Predicted effects of sequence changes in a minibinder against BolA-like protein 3

The target is BolA-like protein 3 from an arthropod, a small protein of mixed helices and strands; the sequence shown may be one domain of it. BolA-family proteins are associated with iron-sulfur cluster biology. The binder is a 64-residue minibinder.

Target sequence: MRLKKTALRKMNKTKLLQLLSRMWNGSNGVLAGKQAEEKMISVLRNRFPQAQLIEVTDVSGGCGAMFDINVVAPEFRGLNTVKQHRIINEVLKEEIKDMHGLRIRTSVPQT

Starting binder sequence: DEEIVEVEVLEDGTVLVPYTADGETYIFNMSNMPPGLTPETVDETFPYLDERMKRVLKKVLALQ

Structure prediction before any mutation:
């Protein structure tokens, strides 16, 4: 079992640019494909077994580079939007490494 | 004074930049972007990308 921790960090702009410059020069990531959509749906269904809706849509023209995530789940009840989206980020943190980004939308099912 | 930006750095060094607007959160993996990406090159780098996402990405890049 692999446990990963993330940390919200503040850093100055100069340090951020230096960090990104080294990463971009060495980056050649494999972009996600159709199987990545199915994988993300599976991971989200496992985390939110009572979800009313889980949608994962490629918004990069089929290139598998960026995805729109929409989850409607009772597990979000009592959480503000930031916390809801943070859970999604944590659940998909391995998958996001193979893409350029995500757009996250969440809501609680109507009773 | 230097600007401070909030980023999420994973244990393997991956840098994620969150941006929240209008009830949506964008997470950009800045560690997996094409080299030389700037606010001015977004449209030619990602011609197929959703226009709202392009606008947000340009804002995130301009915070640098």

The site combines a target helix carrying H85, R86, N89, K93, I96 and K97, a strand running from G101 to I104, and neighbouring residues such as V59, M66 and H100. It is rich in positive charge but has apolar patches between the charges. The binder lays its third strand along the target strand, where the backbones of T25 and I27 pair with I104 and L102. Its second helix and the loop before it cover V59, M66 and R103. Every structure and every outcome described here is a computational prediction; none comes from a binding assay. Each design is compared with the baseline, the best design so far, which at the outset is the starting sequence.

The first design carries the change I4E. In the baseline, I4 lies in an N-terminal loop of the binder and rests against target K10 and N12. Following I4E, the complex with the target is predicted to be about equally stable, and the baseline is kept. E4 makes only light contact with K10, M11 and N12. A possible reading is that this exposed edge asks little of the side chain, since an apolar and an acidic residue serve alike.

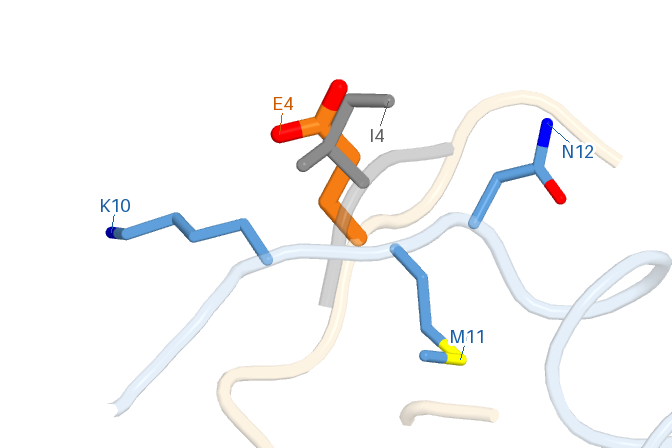
Close-up of I4E with target residues K10, M11 and N12 in blue, the old side chain in gray and the new one in orange. Throughout, dashed lines are the polar contacts of just the one model drawn; the text counts only contacts that most of the models share.

The next design carries M53Y. M53 sits on the binder's second helix, against target V59, M66 and R103. As a variant of the baseline, M53Y is predicted to be a stronger binder of the target, and it becomes the new baseline. Y53 keeps all three contacts, and its side chain adds hydrogen bonds to the backbone of F67 and R103. The likely reason is that tyrosine offers both an apolar ring and a polar hydroxyl, where methionine offers only the apolar part.

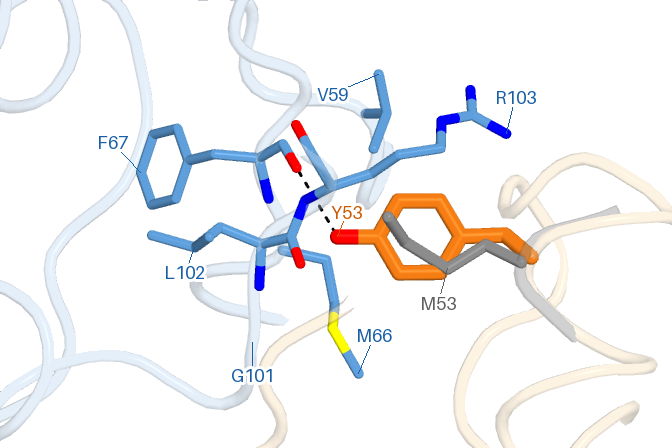
Close-up of M53Y, the old binder laid onto the new pose, with target residues V59, M66, F67, G101, L102 and R103.

T45R follows, on the binder's first helix, where T45 has no lasting contact with the target. Per the model, T45R probably leaves recognition of the target intact, and the baseline does not change. R45 only brushes C63, which fits a position at the margin of the interface.

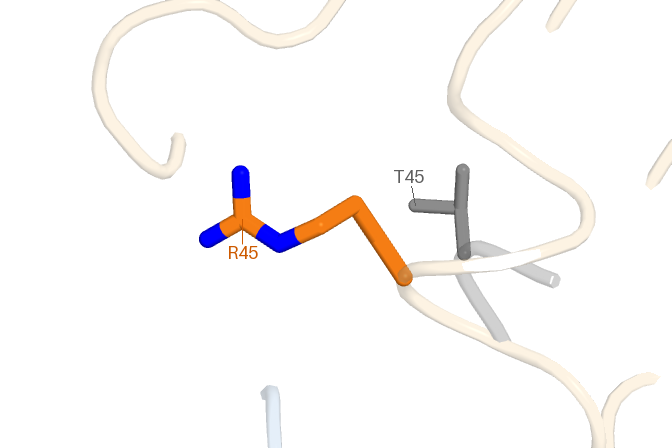
Close-up of T45R, with no target residue close enough to be drawn.

In the design with Y48H, the change falls in the loop before the second helix, where Y48 lies over target S60 and G61. It is through Y48H that the binder is modified, and its predicted affinity for the target holds roughly steady; the baseline stays. H48 still covers G61 but leaves S60, and the pose shifts. Either ring probably suffices over this small, flat part of the target.

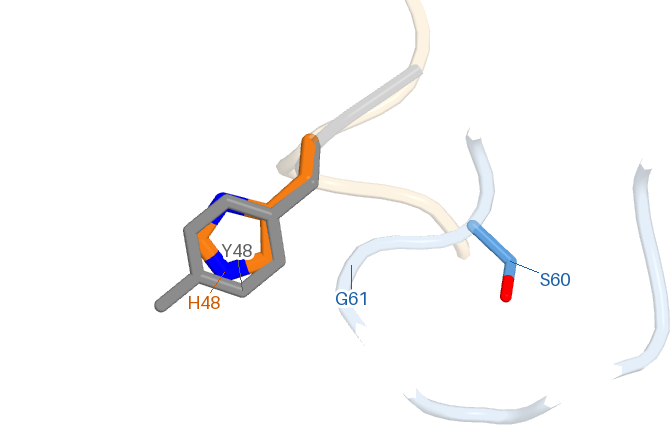
Close-up of Y48H, the old binder laid onto the new pose, with target residues S60 and G61.

Three changes come together in E2W/E6M/L16F. E2 has no lasting contact, E6 forms a salt bridge with target R86, and L16 rests on I96. For the E2W/E6M/L16F variant, the predicted binding affinity is about unchanged, and the baseline is retained. W2 finds no partner and M6 hardly reaches R86, while F16 moves to H85, R86 and N89. The pose shifts; E8 now pairs with R86, but the salt bridge from D12 to K97 is lost. Gains and losses may offset each other, though the changes cannot be separated.

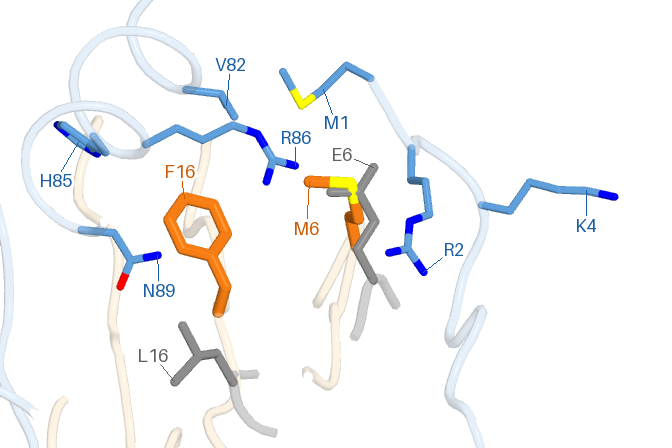
Close-up of L16F and E6M, the old binder laid onto the new pose, with target residues M1, R2, K4, V82, H85, R86 and N89.

The design with Y26D alters the middle of the binder's third strand. Y26 lies against target R103 and hydrogen-bonds to it. Following Y26D, the complex with the target is predicted to be far less stable, so the baseline stands. D26 does form a salt bridge with R103, and E24 adds another, but the pose shifts and Y53 loses V59. The added charge pairing probably does not replace the broad contact of an aromatic ring.

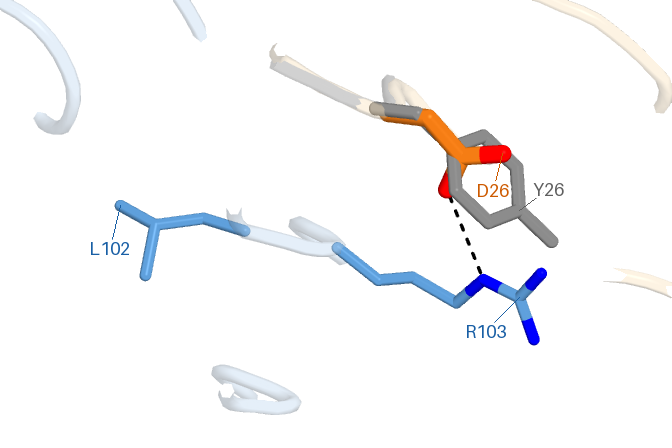
Close-up of Y26D with target residues L102 and R103.

One position earlier on the same strand, the change is T25V. T25 touches target H85, hydrogen-bonds to it, and pairs through its backbone with I104. As a variant of the baseline, T25V is predicted to be a weaker binder of the target and is not carried forward. V25 keeps the contact with H85 and the backbone pairing but loses the side-chain hydrogen bond. Because valine is close to threonine in size, the missing hydroxyl is the likely cause.

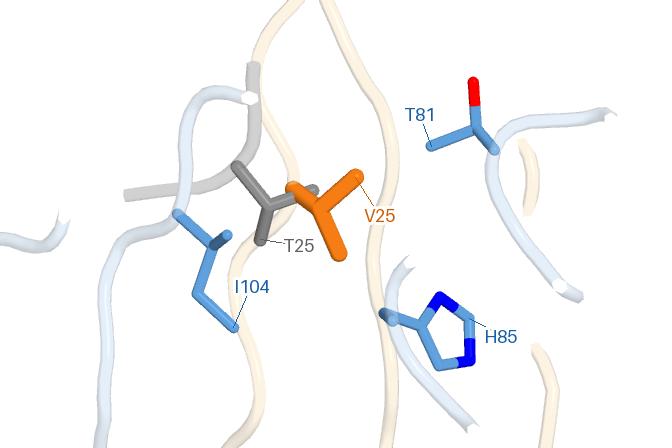
Close-up of T25V with target residues T81, H85 and I104.

Position 26 returns with Y26F, again starting from a tyrosine that both touches and hydrogen-bonds to R103. Per the model, Y26F probably enhances recognition of the target, and it joins M53Y in the baseline. F26 stays against R103 without the hydrogen bond, and the pose shifts slightly away from a contact between F28 and M66. The ring's contact with R103 appears to matter more here than the hydroxyl, which may be costly to bury.

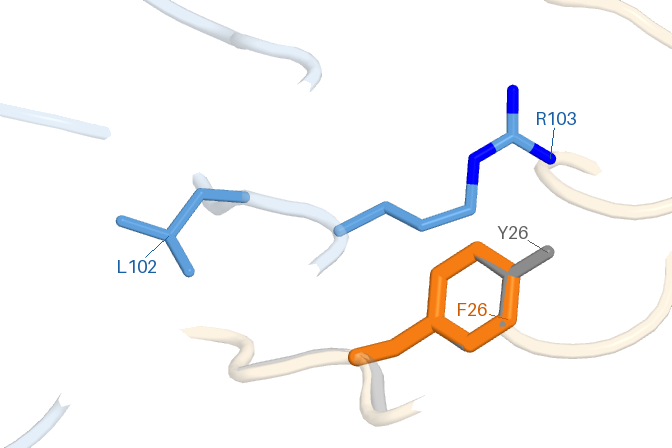
Close-up of Y26F with target residues L102 and R103.

E51D shortens an acidic side chain at the start of the second helix, where E51 has no lasting target contact. It is through E51D that the binder is modified, and its predicted affinity for the target holds about steady; the baseline is unchanged. D51 also makes no lasting contact, and with the same charge kept, little difference is expected.

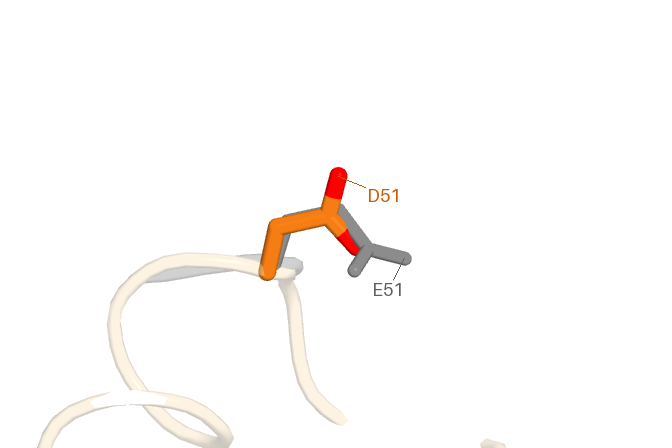
Close-up of E51D, with no target residue close enough to be drawn.

The design L16Q/E24Q/Y53M changes three contacting residues. L16 rests on target I96, E24 forms a salt bridge with R105, and Y53 covers V59, L102 and R103 while hydrogen-bonding to the backbone of F67 and R103. For the L16Q/E24Q/Y53M variant, the predicted binding affinity declines sharply, and the baseline stays. Q16 still touches I96 and Q24 touches R103 and R105, but the salt bridge is gone, as are the hydrogen bonds and V59 contact of Y53. Lost charge pairing and lost tyrosine contacts may both contribute; their shares are unknown.

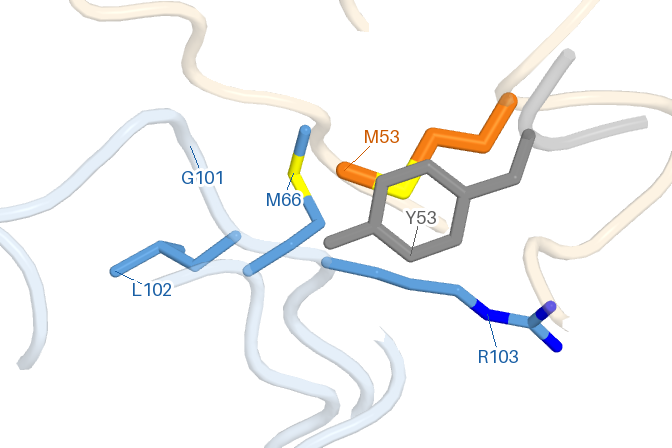
Close-up of Y53M, the old binder laid onto the new pose, with target residues M66, G101, L102 and R103.

L49Y lies in the loop leading into the second helix, where L49 sits against target V59 and M66. Following L49Y, the complex with the target is predicted to be less stable, and the baseline is kept. Y49 holds M66, reaches S60 and hydrogen-bonds to H100, but V59 is lost. E24 also exchanges R105 for R103. The larger, more polar side chain probably suits this apolar pocket less well than leucine.

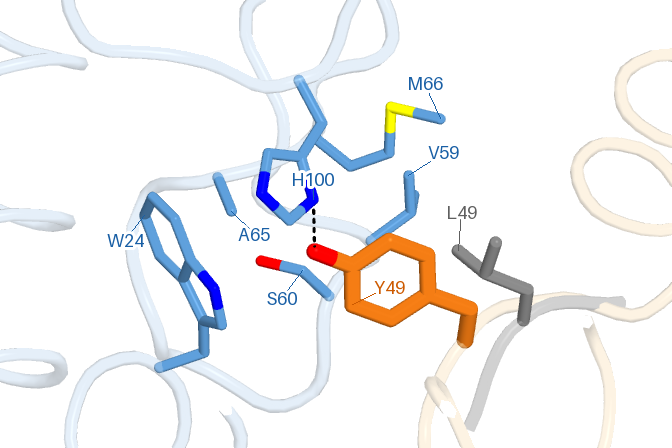
Close-up of L49Y, the old binder laid onto the new pose, with target residues W24, V59, S60, A65, M66 and H100.

D1S/E8Q/E11D affects the binder's first strand and its surroundings. D1 and E11 have no lasting target contact; E8 hydrogen-bonds to target N89 and forms a salt bridge with K93, but lies near the like charge of E90. As a variant of the baseline, D1S/E8Q/E11D is predicted to be a stronger binder of the target, and all three changes enter the baseline. Q8 keeps N89 and gives up K93. Relief of the repulsion from E90 may help, although the three changes are not separated.

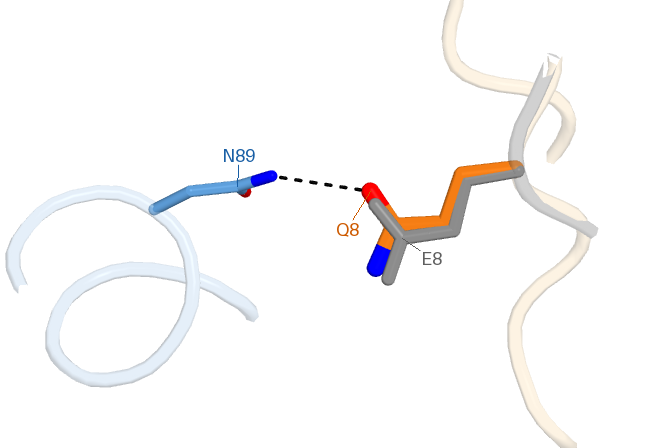
Close-up of E8Q, the old binder laid onto the new pose, with target residue N89.

E2L changes a residue near the N-terminus that has no lasting target contact. Per the model, E2L probably impairs recognition of the target severely, and the baseline remains. L2 makes no lasting contact either, yet the pose shifts: E24 loses its salt bridge with R105 and I27 loses N89. The contacts at position 2 do not explain the size of the drop.

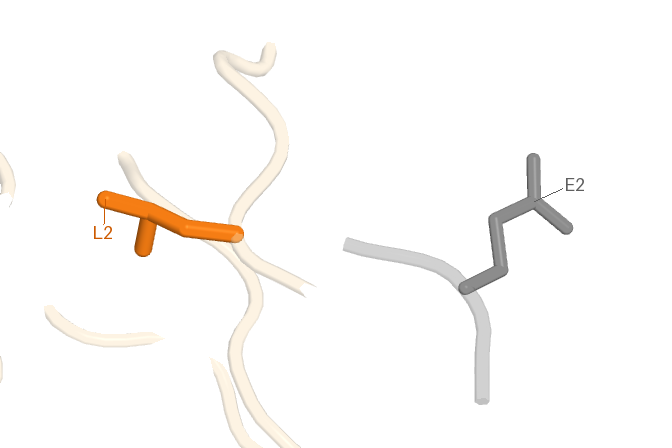
Close-up of E2L, the old binder laid onto the new pose, with no target residue close enough to be drawn.

In D12E/F26Y/Y48T, the original residues touch target K97 (D12, also by salt bridge), R103 (F26) and S60 (Y48). It is through D12E/F26Y/Y48T that the binder is modified, and its predicted affinity for the target falls steeply; the baseline is not replaced. E12 loses K97, Y26 regains a hydrogen bond to R103, and T48 hydrogen-bonds to the backbone of G61. The pose shifts. The lost salt bridge is a plausible contributor, but no single change can be blamed.

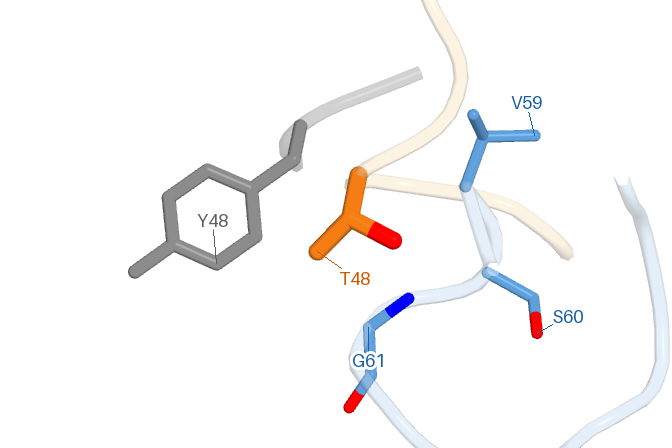
Close-up of Y48T with target residues V59, S60 and G61.

D50Q removes a charge in the loop beside the second helix, where D50 forms a salt bridge with target R103. For the D50Q variant, the predicted binding affinity declines, and the baseline stays. Q50 lies only loosely near D68 and R103, while E24 turns from R105 to R103. A neutral amide probably cannot match the charge pairing of an aspartate.

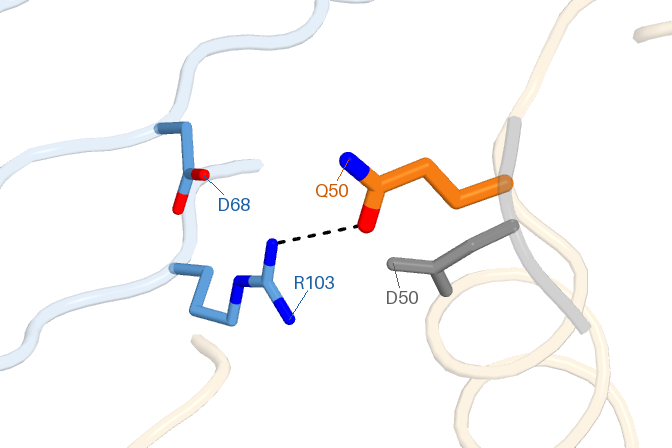
Close-up of D50Q with target residues D68 and R103.

T25H revisits the threonine that touches and hydrogen-bonds to target H85. Following T25H, the complex with the target is predicted to be less stable, and threonine is retained in the baseline. H25 still touches H85 and keeps the backbone pairing with I104, but the hydrogen bond is lost, and both I27 and Y53 come away from L102. The bulkier ring probably fits this place less well.

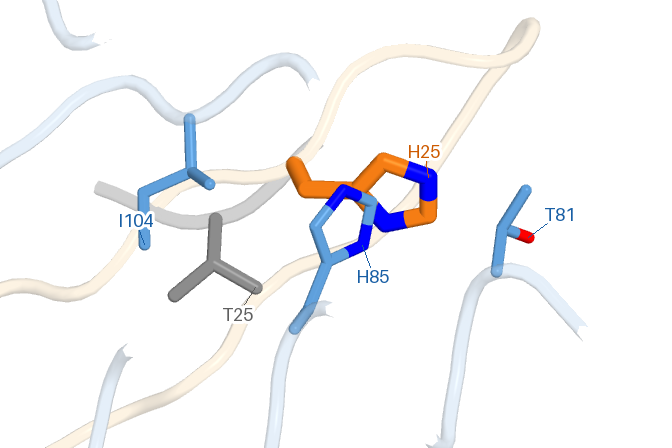
Close-up of T25H with target residues T81, H85 and I104.

T14D/V15I/Q64A alters three residues with little role at the interface: T14 only grazes target K97, and V15 and Q64 have no lasting contact. As a variant of the baseline, T14D/V15I/Q64A is predicted to be a much weaker binder of the target, and it is set aside. D14 and A64 make no lasting contact and I15 only grazes I96. The pose shifts, costing the links from E6 to R86 and Q8 to N89. The local contacts do not show which change is responsible.

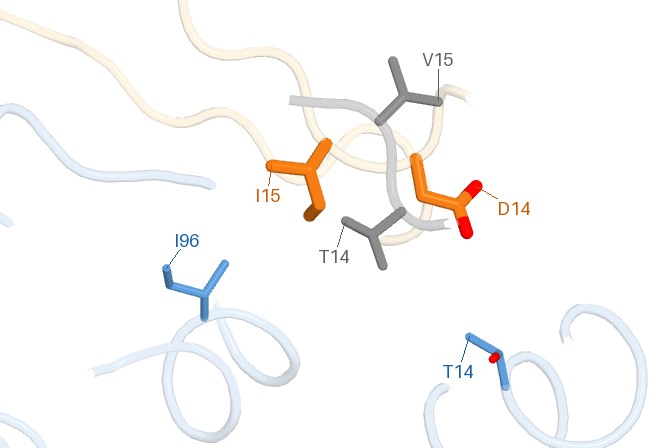
Close-up of T14D and V15I, the old binder laid onto the new pose, with target residues T14 and I96.

I27L exchanges one apolar residue for another on the third strand. I27 touches target N89, L102 and I104, and its backbone pairs with L102. Per the model, I27L probably impairs recognition of the target, and the baseline keeps isoleucine. L27 retains N89 and the backbone pairing but loses side-chain contact with L102 and I104. The two residues are equally apolar, so the difference in shape is the likely reason.

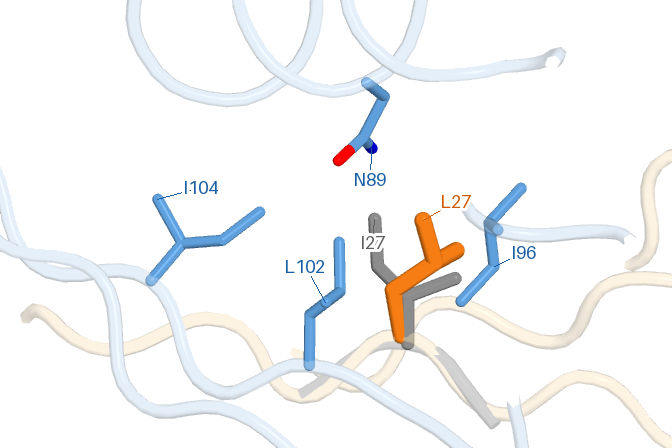
Close-up of I27L with target residues N89, I96, L102 and I104.

F26L/Y53F/L63K joins two interface changes to one outside it. F26 lies on target R103; Y53 covers V59, M66, L102 and R103 and hydrogen-bonds to the backbone of F67 and R103; L63 has no lasting contact. It is through F26L/Y53F/L63K that the binder is modified, and its predicted affinity for the target falls steeply, leaving the baseline in place. L26 still touches R103, but F53 loses V59, M66 and both hydrogen bonds, and K63 gains nothing. Loss of the tyrosine hydroxyl may contribute, though the shares of the three changes remain open.

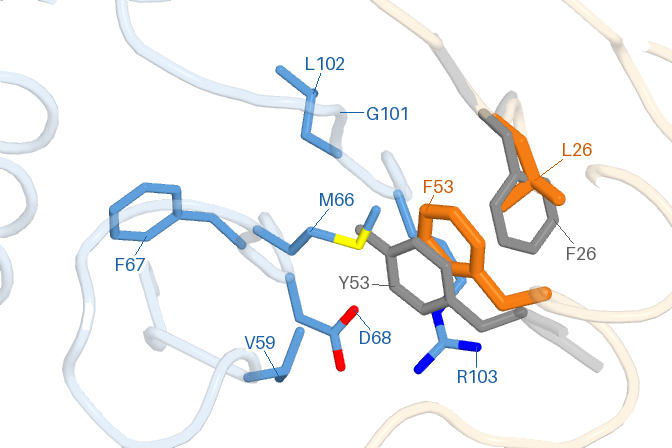
Close-up of Y53F and F26L with target residues V59, M66, F67, D68, G101, L102 and R103.

The best design overall is therefore the baseline carrying M53Y, Y26F and D1S/E8Q/E11D, predicted to bind far better than the starting sequence.

Final binder sequence: SEEIVEVQVLDDGTVLVPYTADGETFIFNMSNMPPGLTPETVDETFPYLDERYKRVLKKVLALQ

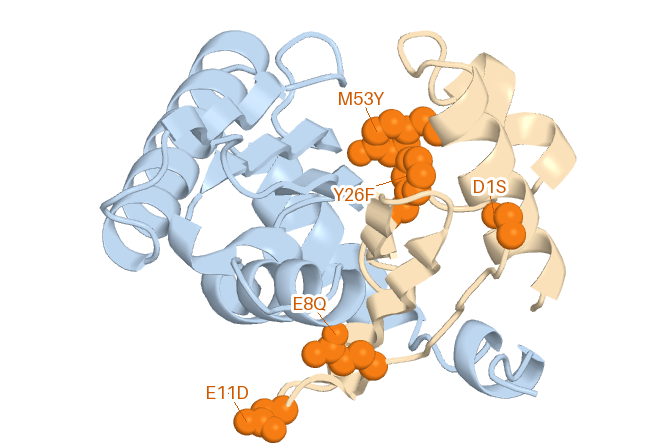
The whole final complex, target in pale blue and binder in pale orange, with the side chains that differ from the start as orange spheres.

For this target, the predictions favor a binder whose third strand pairs with the target strand at L102 and I104. On that strand, position 25 is best served by a small side chain that can hydrogen-bond to H85, as threonine does; valine and histidine both fare worse. Position 26 favors phenylalanine against R103, and aspartate is a poor substitute despite its charge. Position 27 favors isoleucine over leucine. Position 53 favors tyrosine, which joins apolar contact to hydrogen bonds with the target backbone; its advantage over methionine is seen in isolation, that over phenylalanine only in combination. Leucine suits position 49, near V59 and M66, better than tyrosine.

Acidic residues are useful where they meet the target's positive charges. D50 opposite R103 has the clearest support; E24 opposite R105 and D12 opposite K97 are supported only by combined changes. At position 8, near both N89 and E90, a neutral glutamine appears suitable, again with the doubt of a combined change. Positions 4, 45, 48 and 51 tolerate the single changes described. Lack of contact is no guarantee of freedom, however: E2L is predicted to be costly without touching the target, so changes at the binder's edges deserve the same caution as those at its centre.